# Antibody Fv mutations against a Desulfosarcina head decoration protein

Target, the Desulfosarcina head decoration protein (possibly a single domain of it): MEVQDTEVVSQLIAGETHEMKPVTIASGAGELARGTVLGLVTASNQYNQHNPAGSDGTETARAILVGDVDATSEDVSALAYVLGKFRTSDLIWPGGITDTQKEAALLDLQDRGILVDTDWS

Starting Fv, with heavy chain (HC) and light chain (LC) each numbered sequentially: VH: EVKLLESGPGLVQPSQTLSLTCTVSGFSVSTRSVSWVRQPPGKGLEWIAAIWGKNVKRYNSALKSRLSINRDTSKSQVFLKMNSLQTEDTAIYFCTRLQGNTQSQYWGPGTMVTVSS VL: DIQMTQSPPSLSASLGDKVTITCQASQDVYELLAWYQQKPGKAPRQLIRYTSNLDLGTPSRFSGSGSGRDFSFSISNVASEDIASYYCLQWFYLYTFGAGTKLEIK

The two are predicted to dock like this:
Amino acid sequence: MEVQDTEVVSQLIAGETHEMKPVTIASGAGELARGTVLGLVTASNQYNQHNPAGSDGTETARAILVGDVDATSEDVSALAYVLGKFRTSDLIWPGGITDTQKEAALLDLQDRGILVDTDWS
Amino acid sequence: EVKLLESGPGLVQPSQTLSLTCTVSGFSVSTRSVSWVRQPPGKGLEWIAAIWGKNVKRYNSALKSRLSINRDTSKSQVFLKMNSLQTEDTAIYFCTRLQGNTQSQYWGPGTMVTVSS
Amino acid sequence: DIQMTQSPPSLSASLGDKVTITCQASQDVYELLAWYQQKPGKAPRQLIRYTSNLDLGTPSRFSGSGSGRDFSFSISNVASEDIASYYCLQWFYLYTFGAGTKLEIK
């Protein structure tokens, strides 16, 4: 149950400061919802869901998806947050992610200025 | 071929619980989202709820306290439950795959739900 | 919660006219806005995605523009098959349809 004053901002965003950039979501990423943690495929400079067990660059969390997309059959243009304050509970993680992996991803995001916490007020 | 088909009770009484089923083919509900949208007779469209892979669920804020969305991937079905029905819940209910930045245009034909004594 | 204010609620046009429908969002939705057409007795159909990108099969006489909070949808050279209700949809945060615009040919 959220505190009433956190409902003044959009779900996910926990502060007034945020930056977005256009990104390409790689074909084959499937259907992704707002709040999905993204990594960057370094060979293509395209984004995909963060994959902590990966080796293509997506093992490093780098951004948060702004709006829902379906990238099943083609590359799609989308927006991603690359800076800001976000609620951890509103992030969407890959299936099977461990607490240790999630903590590593949160540190990767923090190093880029994407701050996450459940207690932003 | 992608298809979505709604089924429901047709006529229900106020205060009862609505149960709707969307049966899909041509895609997996374990990886693809399904939304519910309703339209009262002669009125506009209202998004109600959606479910994504990884069991992410979203609800229209005004209706959230009465709604529950679930799925059964083995039956290729998505279910919408709405408690405490009122006459203003009378509408055609569609299941659909809403697509903001892709060309997917898949809607079911809709099912009419009438809430009256 | 994002509110979408669509106008006008109804519109009467002659064949060949240009018509314009507007939607205003209660907060910035960037370019995350789509336009839908619903013909009588039918399910809705997406015509335009991402503010201005025409879906496959959408005639080129349809167009969309705008960003942020203010969006427009236009039909040039209105034809009889364009008799329908039209809806904007924001998908930045949850999903909100505009109230709709019913287009009739006079």

All structures and binding outcomes here are computed predictions, with no affinity measurements behind them.

## LC Y50L

The starting design is the first reference. Its LC Tyr50, in CDR-L2, only grazes target Ser77 and Ala78. With leucine there, predicted affinity is lower. The mutant cannot be placed reliably on the target, and such light contact hardly explains the loss. The ring may support neighboring loops.

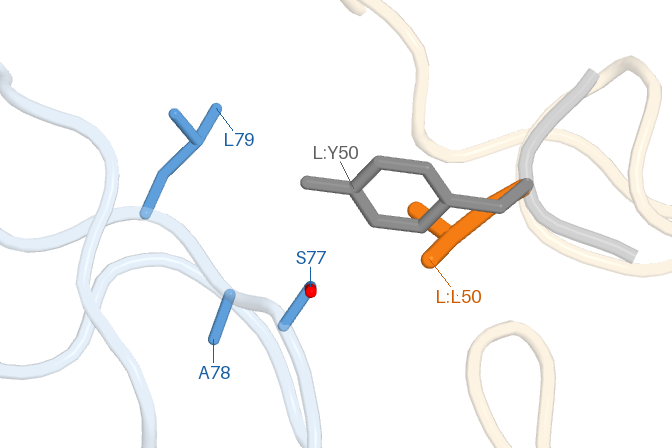
LC Y50L beside target Ser77, Ala78 and Leu79, with the old side chain gray, the new one orange and target residues blue. Each close-up shows one of several predicted models, with close polar atoms joined by dashes; the discussion ignores those that don't recur across predictions.

## HC R32K and LC Y95G

HC Arg32 in CDR-H1 forms a salt bridge with target Asp70 and rests against Thr72, to which it hydrogen-bonds. LC Tyr95 in CDR-L3 hydrogen-bonds to target Asp68. The double mutant comes out behind in the prediction, with an uncertain binding mode. Lysine keeps the charge whereas glycine removes a polar side chain, making Y95G the likelier cause, though neither is tested alone.

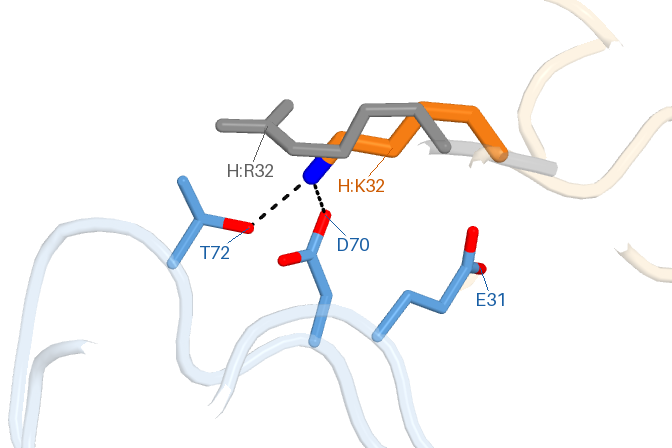
HC R32K near target Glu31, Asp70 and Thr72.

## HC R58N and LC Y93N

HC Arg58 in CDR-H2 hydrogen-bonds to the backbone of target Arg34, and LC Tyr93 in CDR-L3 lies against target Gln11. Changing both to asparagine is expected to reduce affinity sharply. No dependable complex emerges. Asparagine may be too short to replace either contact, but the two effects cannot be separated.

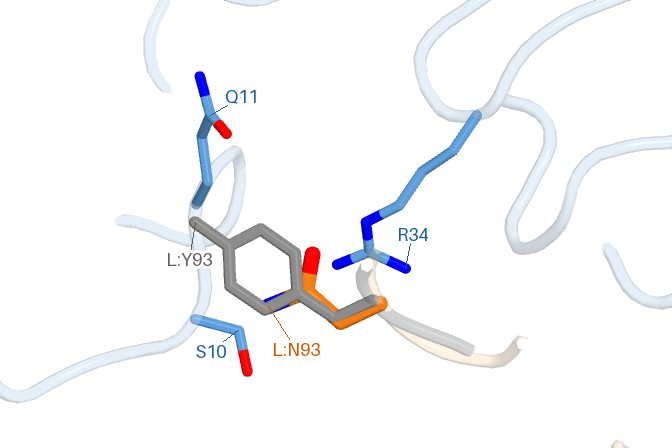
LC Y93N overlaid on the reference pose, near target Ser10, Gln11 and Arg34.

## HC R32K and LC Y30H

The reference still has HC Arg32 engaging target Asp70 and Thr72, while LC Tyr30 in CDR-L1 leans on target Met20 and Leu79. This mutant is predicted to bind more tightly and becomes the reference.

HC Lys32 keeps the salt bridge and hydrogen bond and also nestles against Asp70. LC His30 covers the same hydrophobic pair as tyrosine. Elsewhere, HC Asn101 reaches target Val76 and LC Leu32 reaches target Leu79. The smaller side chains may allow a closer fit, though neither can take the credit alone.

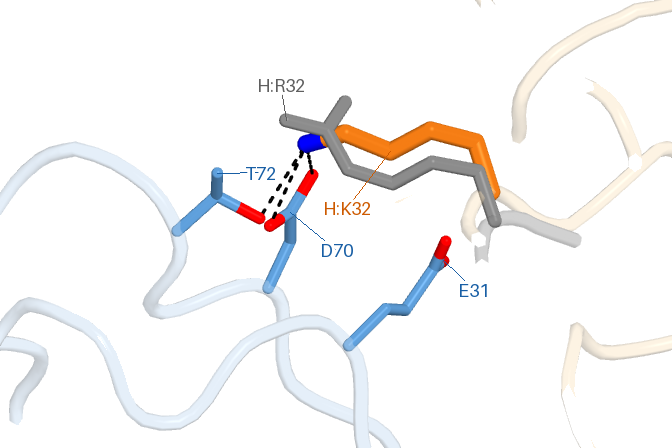
HC R32K with target Glu31, Asp70 and Thr72.

## LC Y95R

Arginine replaces LC Tyr95, the hydrogen-bond partner of target Asp68. Predicted affinity is essentially unchanged, so tyrosine stays. LC Arg95 makes a salt bridge with Asp68, and HC Asn101 gains a hydrogen bond to the target Asp70 backbone, but LC Leu32 loses target Leu79. These changes may cancel, or the cost of stripping water from the charges may offset their attraction.

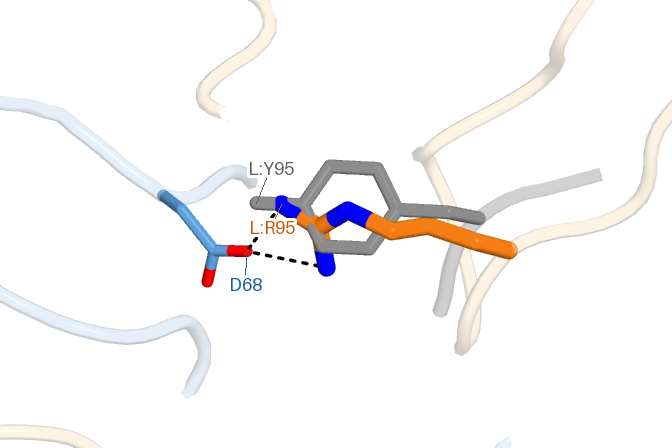
LC Y95R and target Asp68.

## HC R97S, LC Y50N and LC Y95H

HC Arg97 in CDR-H3 forms salt bridges with target Glu31 and Asp70. LC Tyr50 brushes target Ser77, Ala78 and Leu79, and LC Tyr95 bonds to target Asp68. The triple mutant falls far behind in the prediction, and its placement is unreliable. Leaving the acidic pair without Arg97 is a plausible cause, but either tyrosine mutation could contribute.

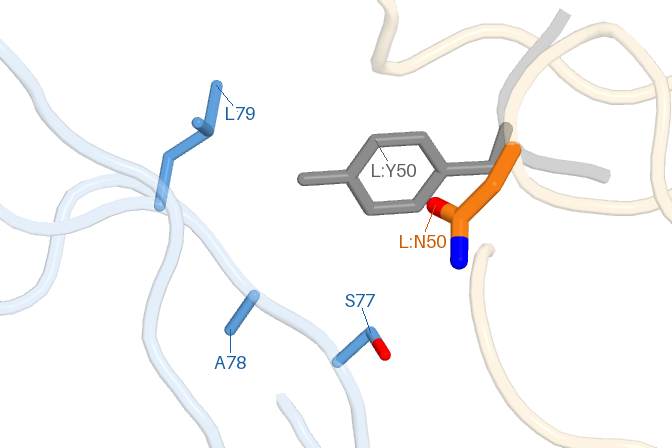
LC Y50N beside target Ser77, Ala78 and Leu79.

## HC N101L

HC Asn101 in CDR-H3 sits against target Val69 and Val76. With leucine in its place, the Fv is predicted to bind much more weakly, and the complex is poorly defined. Although the valines look suited to a hydrophobic partner, Val69 lies between Asp68 and Asp70. The compact, polar amide probably fits this mixed surface better and can hydrogen-bond to its backbone.

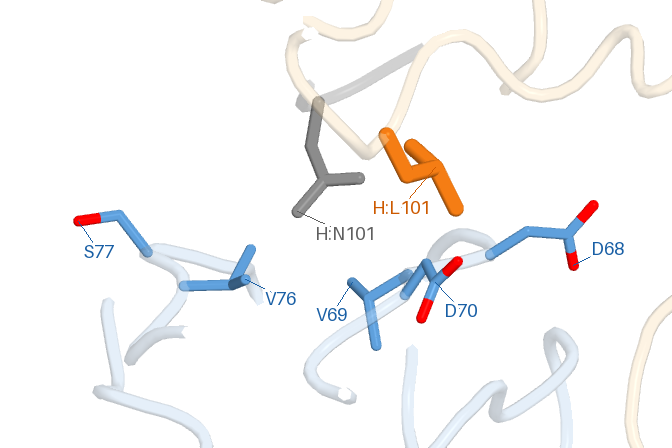
HC N101L among target Asp68, Val69, Asp70, Val76 and Ser77.

## LC Y93D

In the current reference, LC Tyr93 lies against target Arg34. Aspartate here is expected to enhance affinity, and the mutation is kept. LC Asp93 retains that contact and adds a salt bridge to Arg34, while HC Lys32 loses its close packing with target Asp70. The charge pairing may help, but so may simply removing the bulky ring.

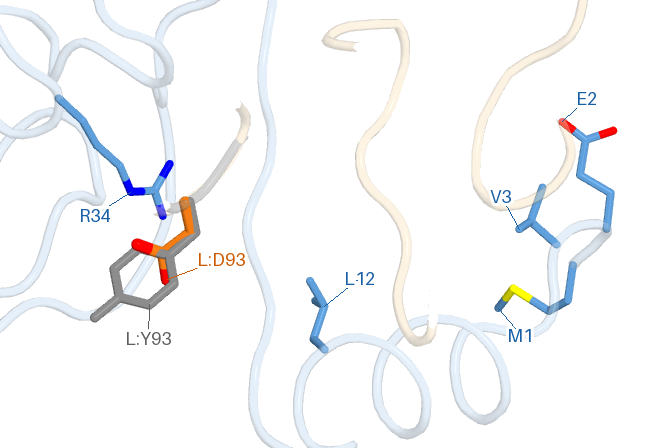
LC Y93D near target Met1, Glu2, Val3, Leu12 and Arg34.

## HC K54N, HC Q99M and LC E31F

HC Lys54 in CDR-H2 hydrogen-bonds to target Gln49. HC Gln99 in CDR-H3 has no consistent partner in the reference, and LC Glu31 in CDR-L1 just skims target Leu79. Together the mutations come out ahead in the prediction, and all three carry forward.

HC Asn54 only grazes target Ile92, but HC Met99 settles against target Glu31, Asp68, Val69 and Asp70. LC Phe31 covers target Pro22, Ala78 and Leu79, and LC Phe92 now touches Leu79 too. Extra buried surface is the likely benefit, with a ring suiting that nonpolar patch better than a carboxylate. The individual contributions are unknown.

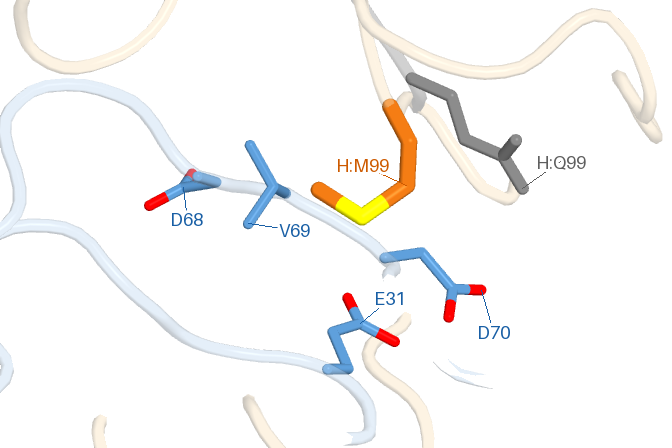
HC Q99M with target Glu31, Asp68, Val69 and Asp70.

## LC D93A

Alanine replaces LC Asp93, which touches target Arg34 and pairs with its charge. The prediction is about level with the reference, which keeps aspartate. LC Ala93 still touches Arg34 without a salt bridge. This suggests that the earlier gain from Y93D owes more to losing tyrosine than to adding charge.

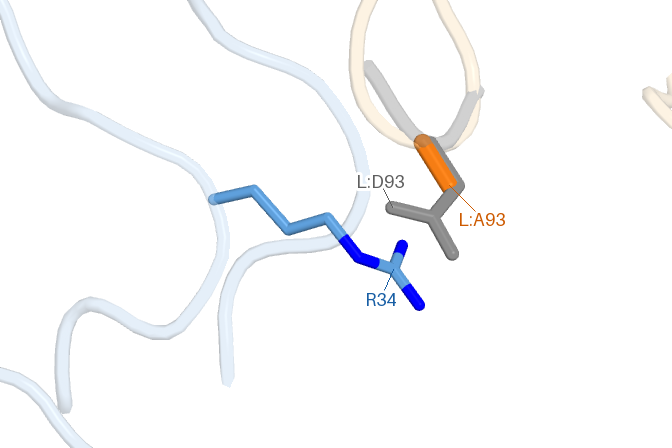
LC D93A and target Arg34.

## HC S33D

HC Ser33 in CDR-H1 hydrogen-bonds to target Glu31 through both backbone and side-chain interactions. With aspartate, predicted affinity is far lower. The model finds no convincing way to dock this mutant, probably because a hydroxyl donor gives way to a negative charge facing another carboxylate.

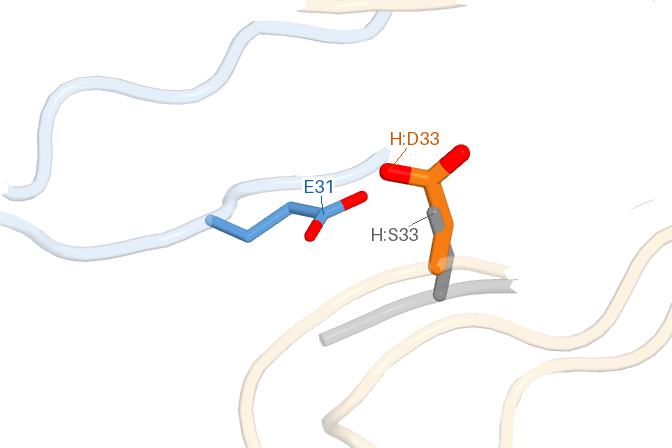
HC S33D overlaid on the reference pose, beside target Glu31.

## LC F92W

LC Phe92 in CDR-L3 fits against target Met20, Val66 and Leu79 and makes a backbone hydrogen bond with target Arg34. Tryptophan is expected to reduce affinity greatly. The mutant's position on the target is uncertain, but the larger indole probably overfills a site that phenylalanine already occupies well.

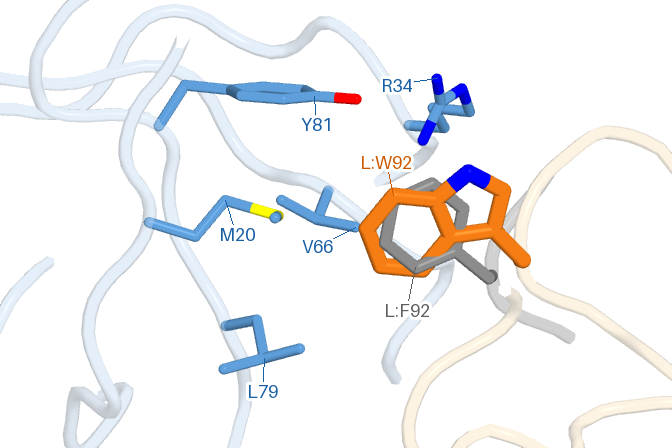
LC F92W among target Met20, Arg34, Val66, Leu79 and Tyr81.

## LC L32S

LC Leu32 in CDR-L1 makes a hydrophobic contact with target Leu79. The serine mutant is predicted to bind far more weakly. LC Ser32 has no lasting contact with the target, and its neighbors suffer too: LC Phe31, Tyr50 and Trp91 lose their packing against target Leu79, Ser77 and Gly67, respectively. Leucine appears to brace the surrounding aromatic side chains.

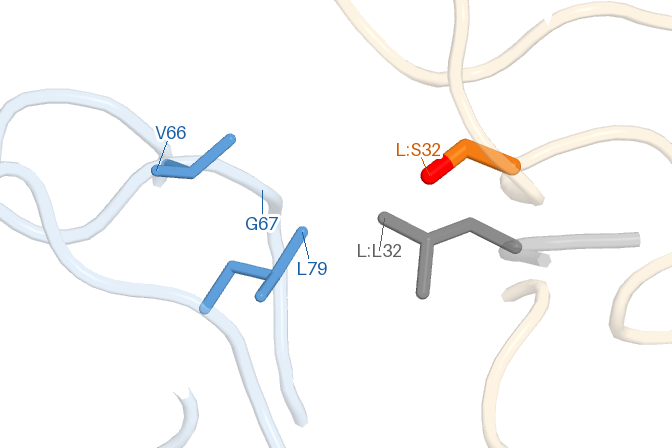
LC L32S near target Val66, Gly67 and Leu79.

## HC G100P

HC Gly100 lies in CDR-H3 between Met99 and Asn101 and makes no regular contact with the target. Predicted affinity is higher with proline, and this mutant becomes the reference. HC Pro100 also stays clear of the target, but HC Arg58 regains its hydrogen bond to the target Arg34 backbone, and LC Trp91 gains one to the target Asp68 backbone. Proline may stiffen the loop in a shape suited to binding.

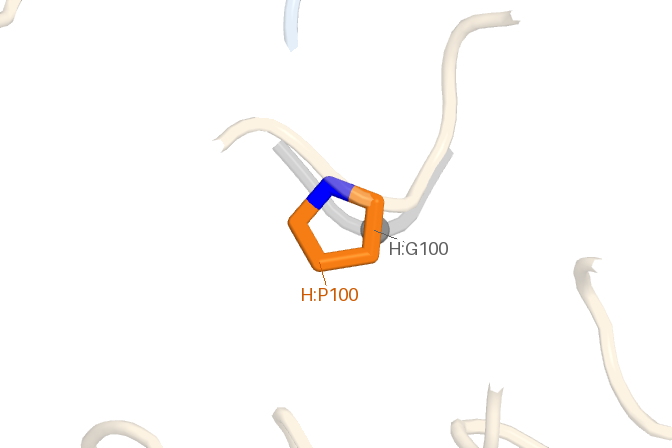
HC G100P, with no target residue near enough to be drawn.

## HC R58V

Valine replaces HC Arg58, which hydrogen-bonds to the backbone of target Arg34. The mutant comes out behind in the prediction, so arginine stays. HC Val58 does not engage the target. HC Trp52 picks up target Leu32, but HC Val56 loses target Ile92. A long hydrogen-bond donor seems useful here, consistent with the poor result for the mutant containing R58N.

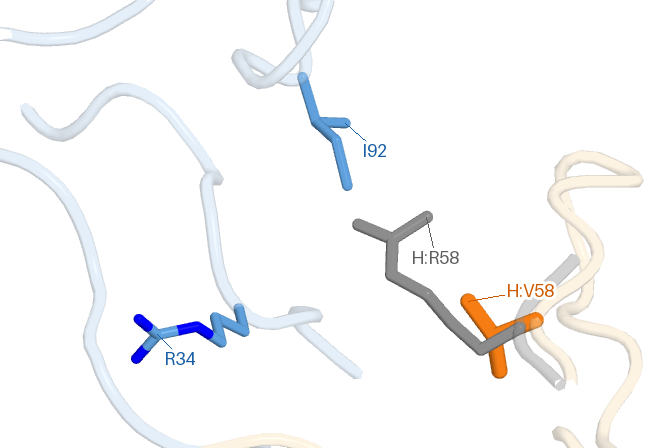
HC R58V near target Arg34 and Ile92.

## Best design

The best design carries HC R32K, K54N, Q99M and G100P with LC Y30H, E31F and Y93D. It comes out far ahead of the starting Fv in the prediction, and its interface is modelled with confidence.

Sequence: VH: EVKLLESGPGLVQPSQTLSLTCTVSGFSVSTKSVSWVRQPPGKGLEWIAAIWGNNVKRYNSALKSRLSINRDTSKSQVFLKMNSLQTEDTAIYFCTRLMPNTQSQYWGPGTMVTVSS VL: DIQMTQSPPSLSASLGDKVTITCQASQDVHFLLAWYQQKPGKAPRQLIRYTSNLDLGTPSRFSGSGSGRDFSFSISNVASEDIASYYCLQWFDLYTFGAGTKLEIK

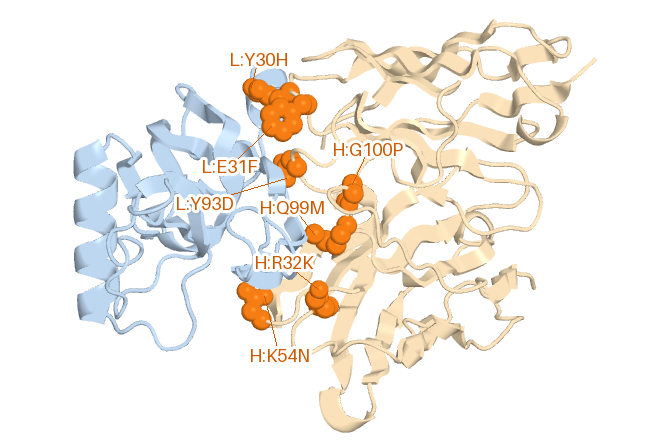
The whole complex, with the target pale blue, the Fv pale orange and side chains that differ from the start as orange spheres.

## What the predictions favor

At the target's acidic patch of Glu31, Asp68 and Asp70, the predictions favor positive charges and hydrogen-bond donors: HC Lys32, Ser33 and Arg97, and LC Tyr95 or an arginine in its place. HC Trp52 and Met99 add packing there. HC Asn101 supplies a small polar group beside target Val69, and proline is preferred to glycine at HC 100.

The target's nonpolar patch of Met20, Pro22, Val66 and Leu79 favors well-fitted rings and hydrophobic side chains, as at LC His30, Phe31, Leu32 and Phe92, with LC Tyr50 and Trp91 alongside. Around target Arg34, the predictions prefer a long donor at HC 58 to reach the backbone, and aspartate or alanine at LC 93, where charge seems optional.

The predictions argue against an acid at HC 33, leucine at HC 101 or LC 50, valine at HC 58, a larger ring at LC 92 and a small polar residue at LC 32. Removing the charge at HC 97 or the side chain at LC 95 also looks risky, although each is tested only alongside other mutations.